# Designing a minibinder for an RlpA family protein

The target is a septal ring lytic transglycosylase RlpA family protein from a Candidatus Competibacteraceae bacterium.

Target sequence: MKLPRSWRLHVLIIAALLITGTPVEVTLKPKVLKTQIGTATYYAKRFHGRTTASGVKFSQNALMAAHHHWPFGTIVRVINRKNKRTVRVRIVDRLARRSKAIIDLSRKAARELRFLRTGQGRVPVRLEVLKWGETLISPFLRGEAPAFRTGRESASPVGRLSL

Starting binder: SEEERERIAEKVLKFFEEFRKNFEDVAKNPKDKHDREYVEGQYDIFQYFYKKYTERFKDNPRFQRKMKRIKRKFDRRMKEFKRRYGR

Every structure here, and every gain, loss or lack of change in binding, is computed rather than measured.

## Along the binder's two helices

Variant 1 changes the binder's Phe15 to Leu in the first helix and Tyr38 to Glu in the second. The starting design serves as the template, the best design so far, and has no reliable pose from which to read contacts. Would these edits be a step backward?

Result: Yes, predicted binding worsens. The pose remains uncertain, and although two aromatic rings are lost, neither edit can be blamed individually.

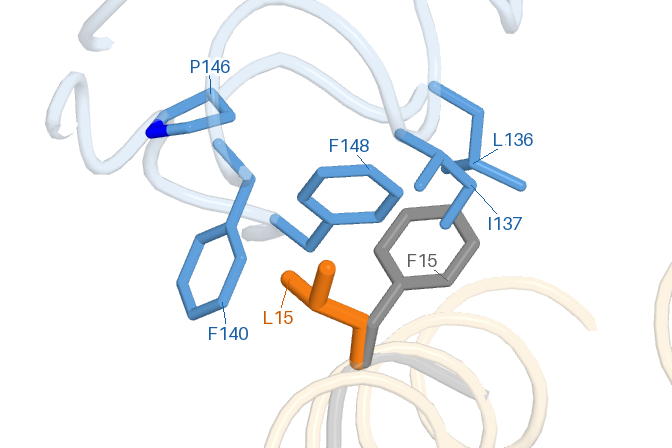
Phe15 to Leu near target Leu136, Ile137, Phe140 and Phe148, with the old binder overlaid on the new pose; close-ups show the old side chain gray, the new one orange and target residues blue. Dashes in these pictures mark polar contacts in a single prediction; the description keeps to bonds found in a majority of the models.

Variant 2 changes Lys14 to Arg in the first helix, where the template's contacts are unknown. Would you call this a stronger or weaker binder?

Result: Neither; the prediction is comparable to before. Arg14 rests against target Phe140, but exchanging one long, positive side chain for another seems to add little.

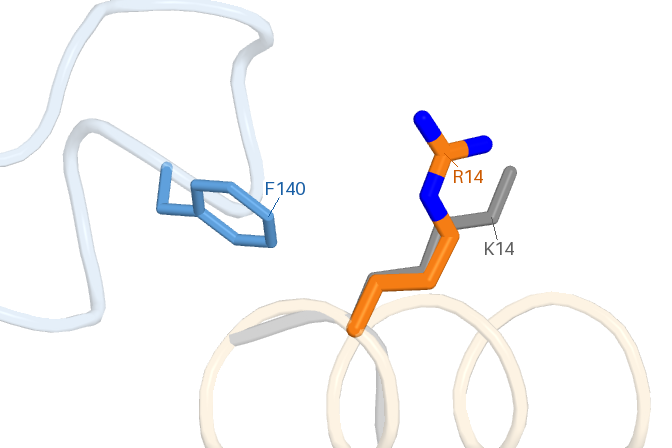
Lys14 to Arg beside target Phe140, with the old binder overlaid on the new pose.

Variant 3 changes Tyr53 to His, at a second-helix position with no established partner. Does this make the binder less effective?

Result: No; it is predicted to be about equally effective. The smaller, more polar ring makes no consistent contact with the target.

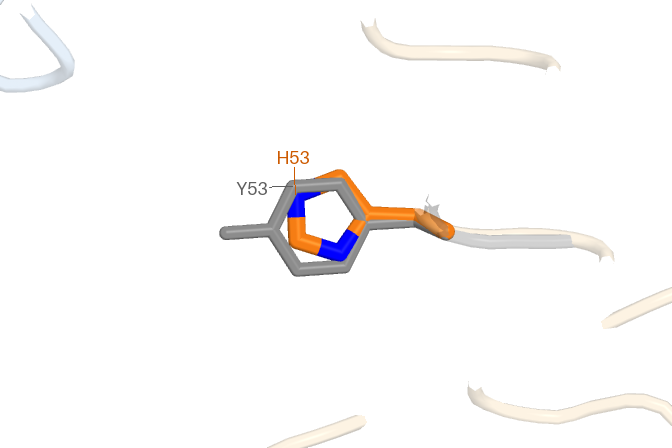
Tyr53 to His, with the old binder overlaid on the new pose and no target residue near enough to draw.

Variant 4 changes Phe49 to Tyr, adding a hydroxyl to a second-helix ring whose contacts are uncertain. Would that be a step backward?

Result: No, in the model it is more like standing still. Tyr49 hydrogen-bonds to the backbone of target Gly133 and lies against Glu134 and Ile137. The new bond may only repay the cost of taking the hydroxyl out of water.

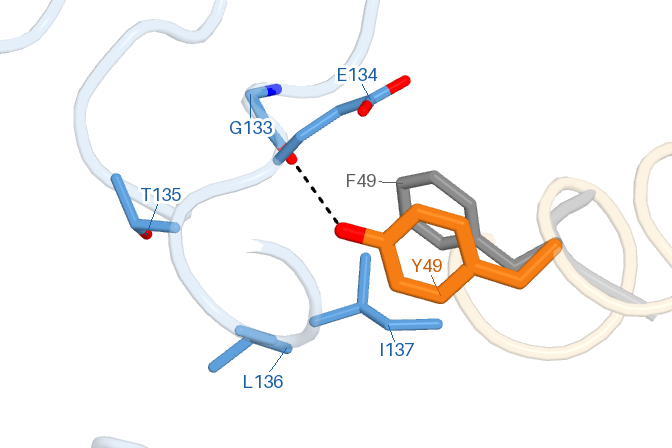
Phe49 to Tyr with target residues Gly133 through Ile137.

Variant 5 changes Ile8 to Trp in the first helix, again with no known contacts. Is the binder stronger or weaker?

Result: Neither; computed binding is similar. The larger side chain leaves the pose unresolved.

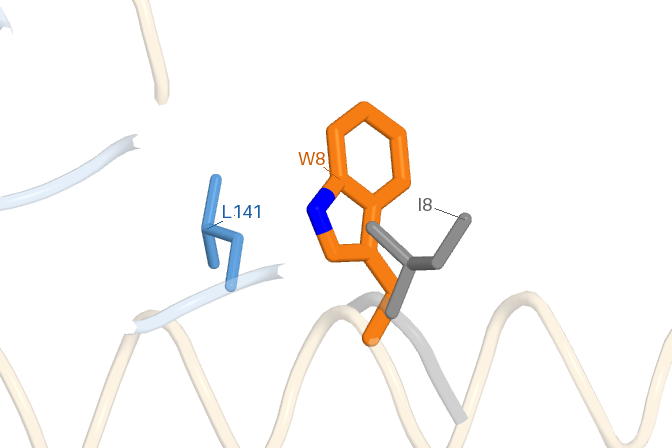
Ile8 to Trp near target Leu141.

## The connecting loop and its flanking helices

Variant 6 pairs Lys14 to Tyr in the first helix with Asp32 to Gln in the loop. Neither original residue has a dependable contact. Does removing these charges make the binder less effective?

Result: Yes, it is predicted to be less effective. No trustworthy pose emerges to explain the loss or separate the edits.

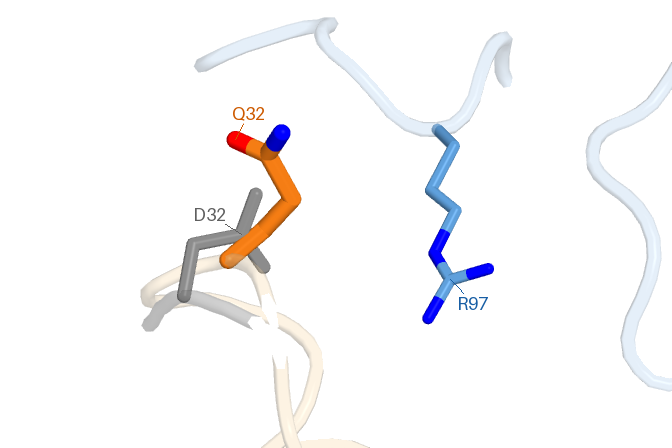
Asp32 to Gln near target Arg97, with the old binder overlaid on the new pose.

Variant 7 changes Ile45 to Trp in the second helix, where the template's packing is undefined. Would this set the binder back?

Result: Yes, modelled binding worsens. Tryptophan may be too bulky here, though the pose is too uncertain to show it.

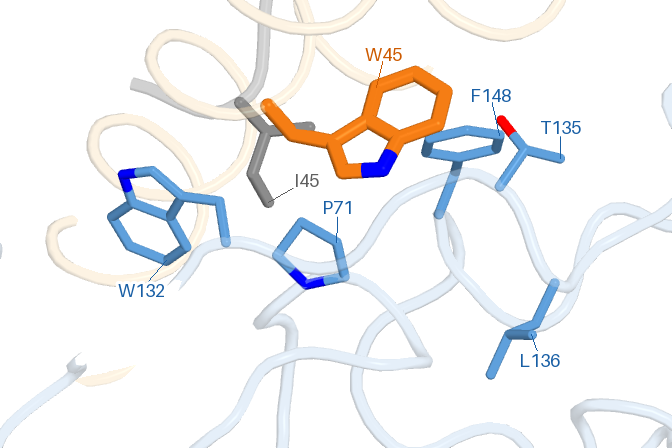
Ile45 to Trp near target Pro71, Trp132 and Leu136.

Variant 8 combines Phe19 to Leu in the first helix with Tyr38 to His in the second, both without known partners. Would you expect a stronger or weaker binder?

Result: Weaker, by prediction, and still without a dependable pose. Both variants that replace Tyr38 fare worse, but each carries another edit, so its importance is only suggested.

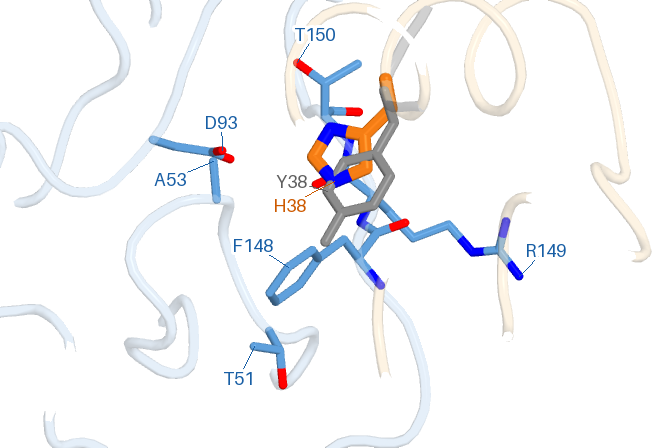
Tyr38 to His near target Phe148, Arg149 and Thr150, with the old binder overlaid on the new pose.

Variant 9 changes His34 to Asp near the start of the second helix, where contacts are also unresolved. Is the binder less effective with an acid here?

Result: Yes, it is computed to be less effective. With the pose still in doubt, no contact explains why.

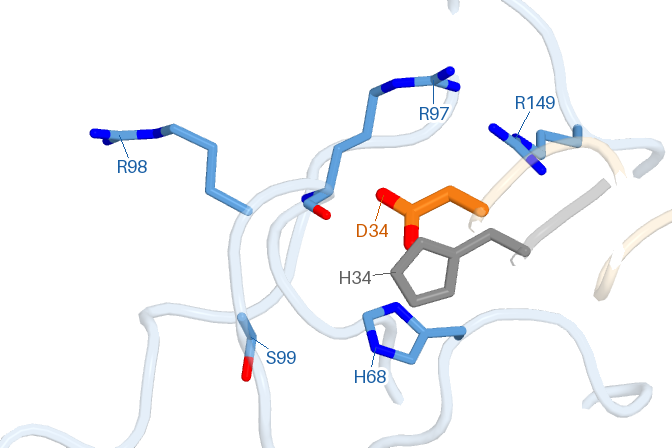
His34 to Asp near target His68, Arg97 and Arg149.

Variant 10 changes Asp44 to Ser, midway along the second helix. The aspartate has no established contacts. Would this be a step backward?

Result: No, it is a large predicted step forward, and this variant becomes the template. Ser44 hydrogen-bonds to the backbone of target Leu33 and to Trp132, against which it also packs. A small, neutral hydroxyl probably fits where a charged carboxylate is costly to bury.

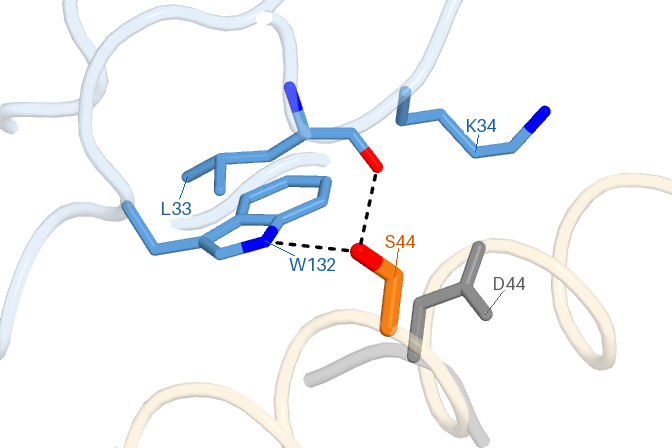
Asp44 to Ser with target Leu33, Lys34 and Trp132.

## The first helix and the target's Phe148 region

Variant 11 combines Glu18 to Tyr in the first helix with Lys31 to Trp in the loop. In the template, Glu18 lies against target Phe148 and Lys31 just grazes Arg152. Do two new aromatic residues make a stronger or weaker binder?

Result: Much weaker in the prediction. The binder no longer has a reliable pose, and this variant alone cannot say which edit is responsible.

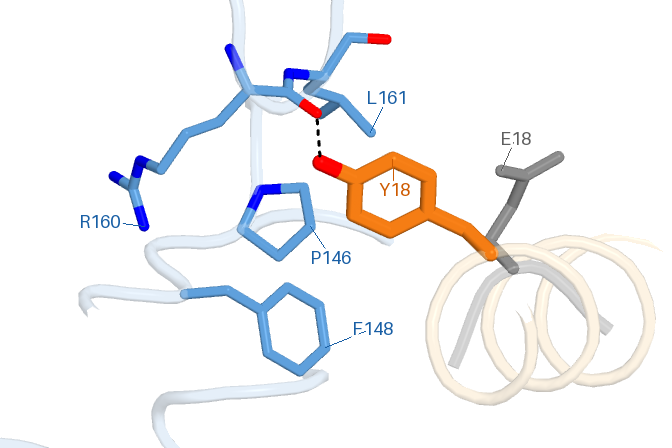
Glu18 to Tyr near target Pro146 and Phe148.

Variant 12 changes only Glu18 to Tyr, replacing the same contact with target Phe148. Does this make the binder less effective?

Result: No; it is about equally effective in the model, and the template is unchanged. Tyr18 packs against target Pro146 and Phe148 without a net gain. Since tyrosine is tolerated, the previous loss points to Lys31 to Trp, alone or in combination with it.

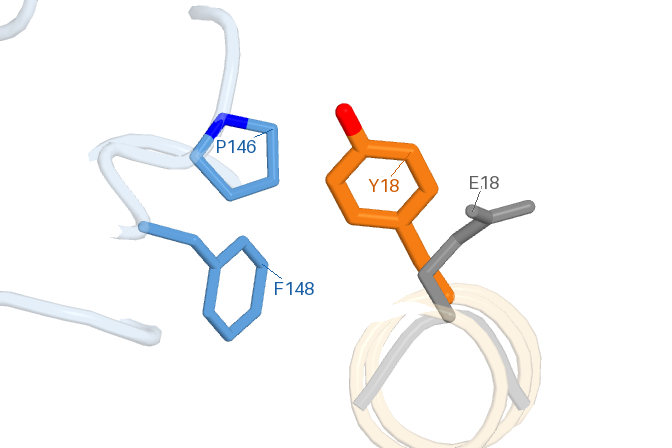
Glu18 to Tyr with target Pro146 and Phe148.

Variant 13 makes two first-helix edits, Glu2 to Lys and Glu18 to Leu. Glu2 has no lasting target contact, while Glu18 touches Phe148. Would the pair be a step backward?

Result: No, it is a predicted step forward, and both edits enter the template. Leu18 nestles against target Phe140 and Pro146, while Lys2 makes no consistent contact. Leucine may fit this nonpolar patch better than glutamate or the larger tyrosine. However, the pair also makes the binder more positive, and neither edit is tested alone.

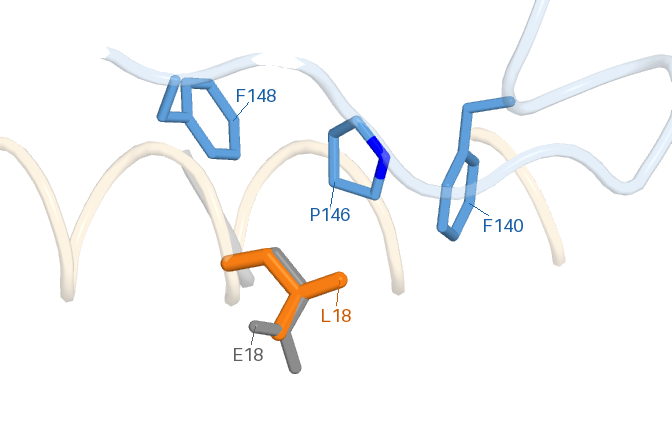
Glu18 to Leu with target Phe140, Pro146 and Phe148.

## The second helix and the target's Trp132 region

Variant 14 changes Ser44 back to Asp. The serine hydrogen-bonds to target Trp132 and the Leu33 backbone, and packs against Lys34 and Trp132. Would you call the outcome stronger or weaker binding?

Result: Far weaker, as computed. Asp44 forms a salt bridge with target Lys34 but loses the serine's hydrogen bonds. Binder Glu37 also loses its own salt bridge to Lys34 and its contact with Gln36. The aspartate appears to compete for an already paired lysine, so a new salt bridge need not be a gain.

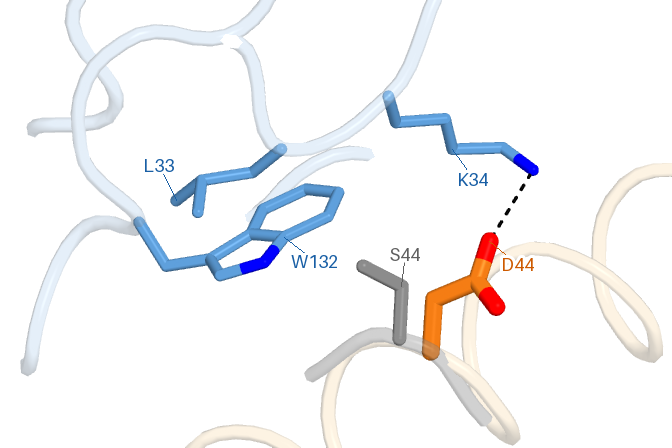
Ser44 to Asp with target Leu33, Lys34 and Trp132.

Variant 15 changes Gly41 to Ser, one helical turn from Ser44. The glycine only brushes target Lys34 and Trp132. Does adding a side chain make the binder less effective?

Result: No, it is predicted to be more effective, and Ser41 joins the template. It hydrogen-bonds to target His69 and Trp70 and packs against Lys34 and His69, while binder Glu37 gains a contact with His69. Serine probably fills a small polar gap, and may also steady the helix relative to glycine.

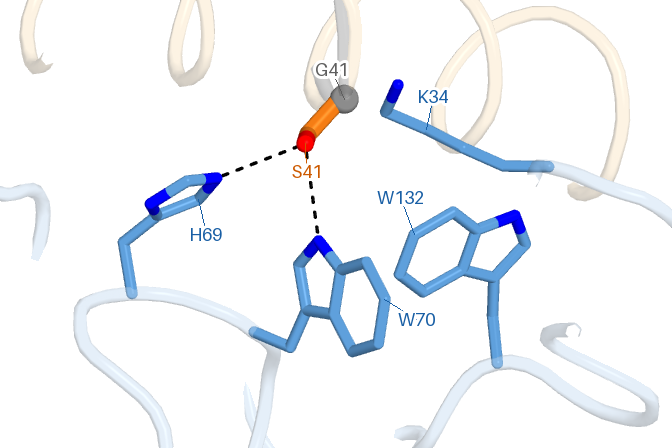
Gly41 to Ser with target Lys34, His69, Trp70 and Trp132.

Variant 16 changes Ser41 to Gln, putting a longer polar side chain where serine meets target Lys34, His69 and Trp70. Would this be a step backward?

Result: Yes, predicted binding worsens greatly and the pose becomes unreliable. Glutamine can form hydrogen bonds too, so the likely problem is size: the gap seems to hold serine but little more.

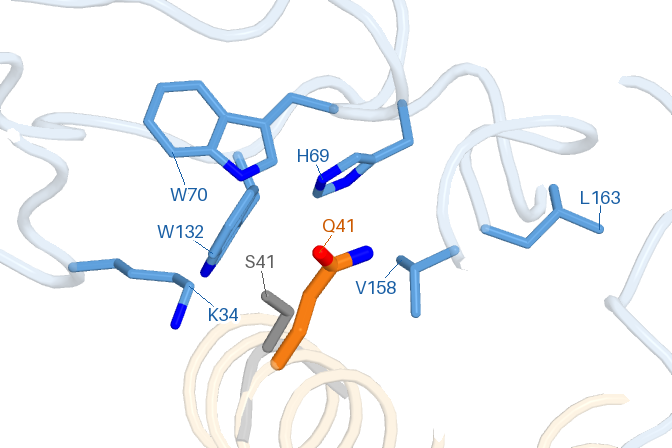
Ser41 to Gln near target Lys34, His69, Trp70 and Trp132.

Variant 17 combines Arg20 to Met in the first helix with Ile45 to Met in the second. Arg20 has no regular target contact, and Ile45 sits against target Pro71 and Trp132. Is this binder stronger or weaker?

Result: Neither; modelled binding is comparable, and the template stays. Met45 keeps both of isoleucine's partners, and Met20 finds no steady one. Binder Val12 gains contact with target Leu141, but His34 loses its hydrogen bond to the target's Arg97 backbone, and Glu37 and Ser41 lose their packing and hydrogen bond, respectively, with His69. These shifts may offset one another.

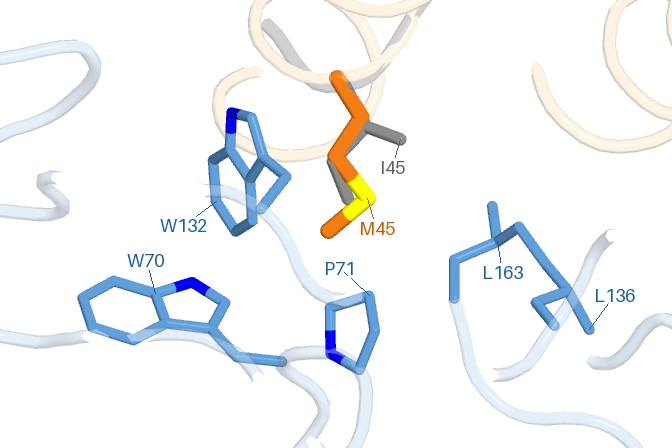
Ile45 to Met with target Trp70, Pro71, Trp132 and Leu136.

## What this target wants from a binder

The best design is variant 15, carrying Glu2 to Lys, Glu18 to Leu, Gly41 to Ser and Asp44 to Ser. It has a confidently modelled interface and is predicted to bind far better than the starting design.

Final binder: SKEERERIAEKVLKFFELFRKNFEDVAKNPKDKHDREYVESQYSIFQYFYKKYTERFKDNPRFQRKMKRIKRKFDRRMKEFKRRYGR

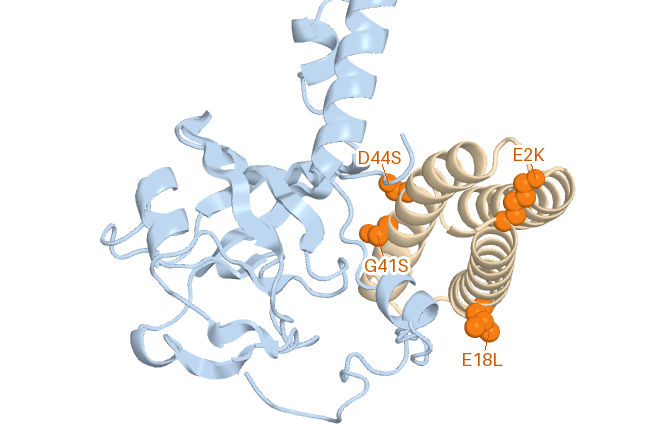
The final complex, with the target pale blue, the binder pale orange and side chains that differ from the start as orange spheres.

Most clearly, the predictions favor small, neutral hydrogen-bonding side chains at binder positions 41 and 44. Ser41 reaches target His69 and Trp70, and Ser44 reaches Trp132 and the Leu33 backbone. Beside them, binder Ile45, Tyr48 and Phe49 surround target Trp132, with a medium-sized nonpolar residue apparently suiting position 45.

On the first helix, the model favors a largely nonpolar face. Binder Val12, Phe15, Leu18 and Phe19 cover a patch formed by target Leu136, Ile137, Phe140, Pro146 and Phe148, while Lys11 and Lys14 lie against target Leu141 and Phe140, respectively.

Charged and polar contacts complete the modelled interface, though most are not tested individually. Binder Asp32 and Asp35 pair with target Arg97, Glu37 with target Lys34, and Lys52 with target Glu134. Binder His34 and Tyr38 hydrogen-bond to the backbones of target Arg97 and Arg149, respectively.

The predictions argue against Asp at binder positions 34 and 44, Gln at 41, Trp at 45 and probably Trp at 31. They also suggest, less firmly, keeping Phe15, Phe19 and Tyr38, which are replaced only in paired edits.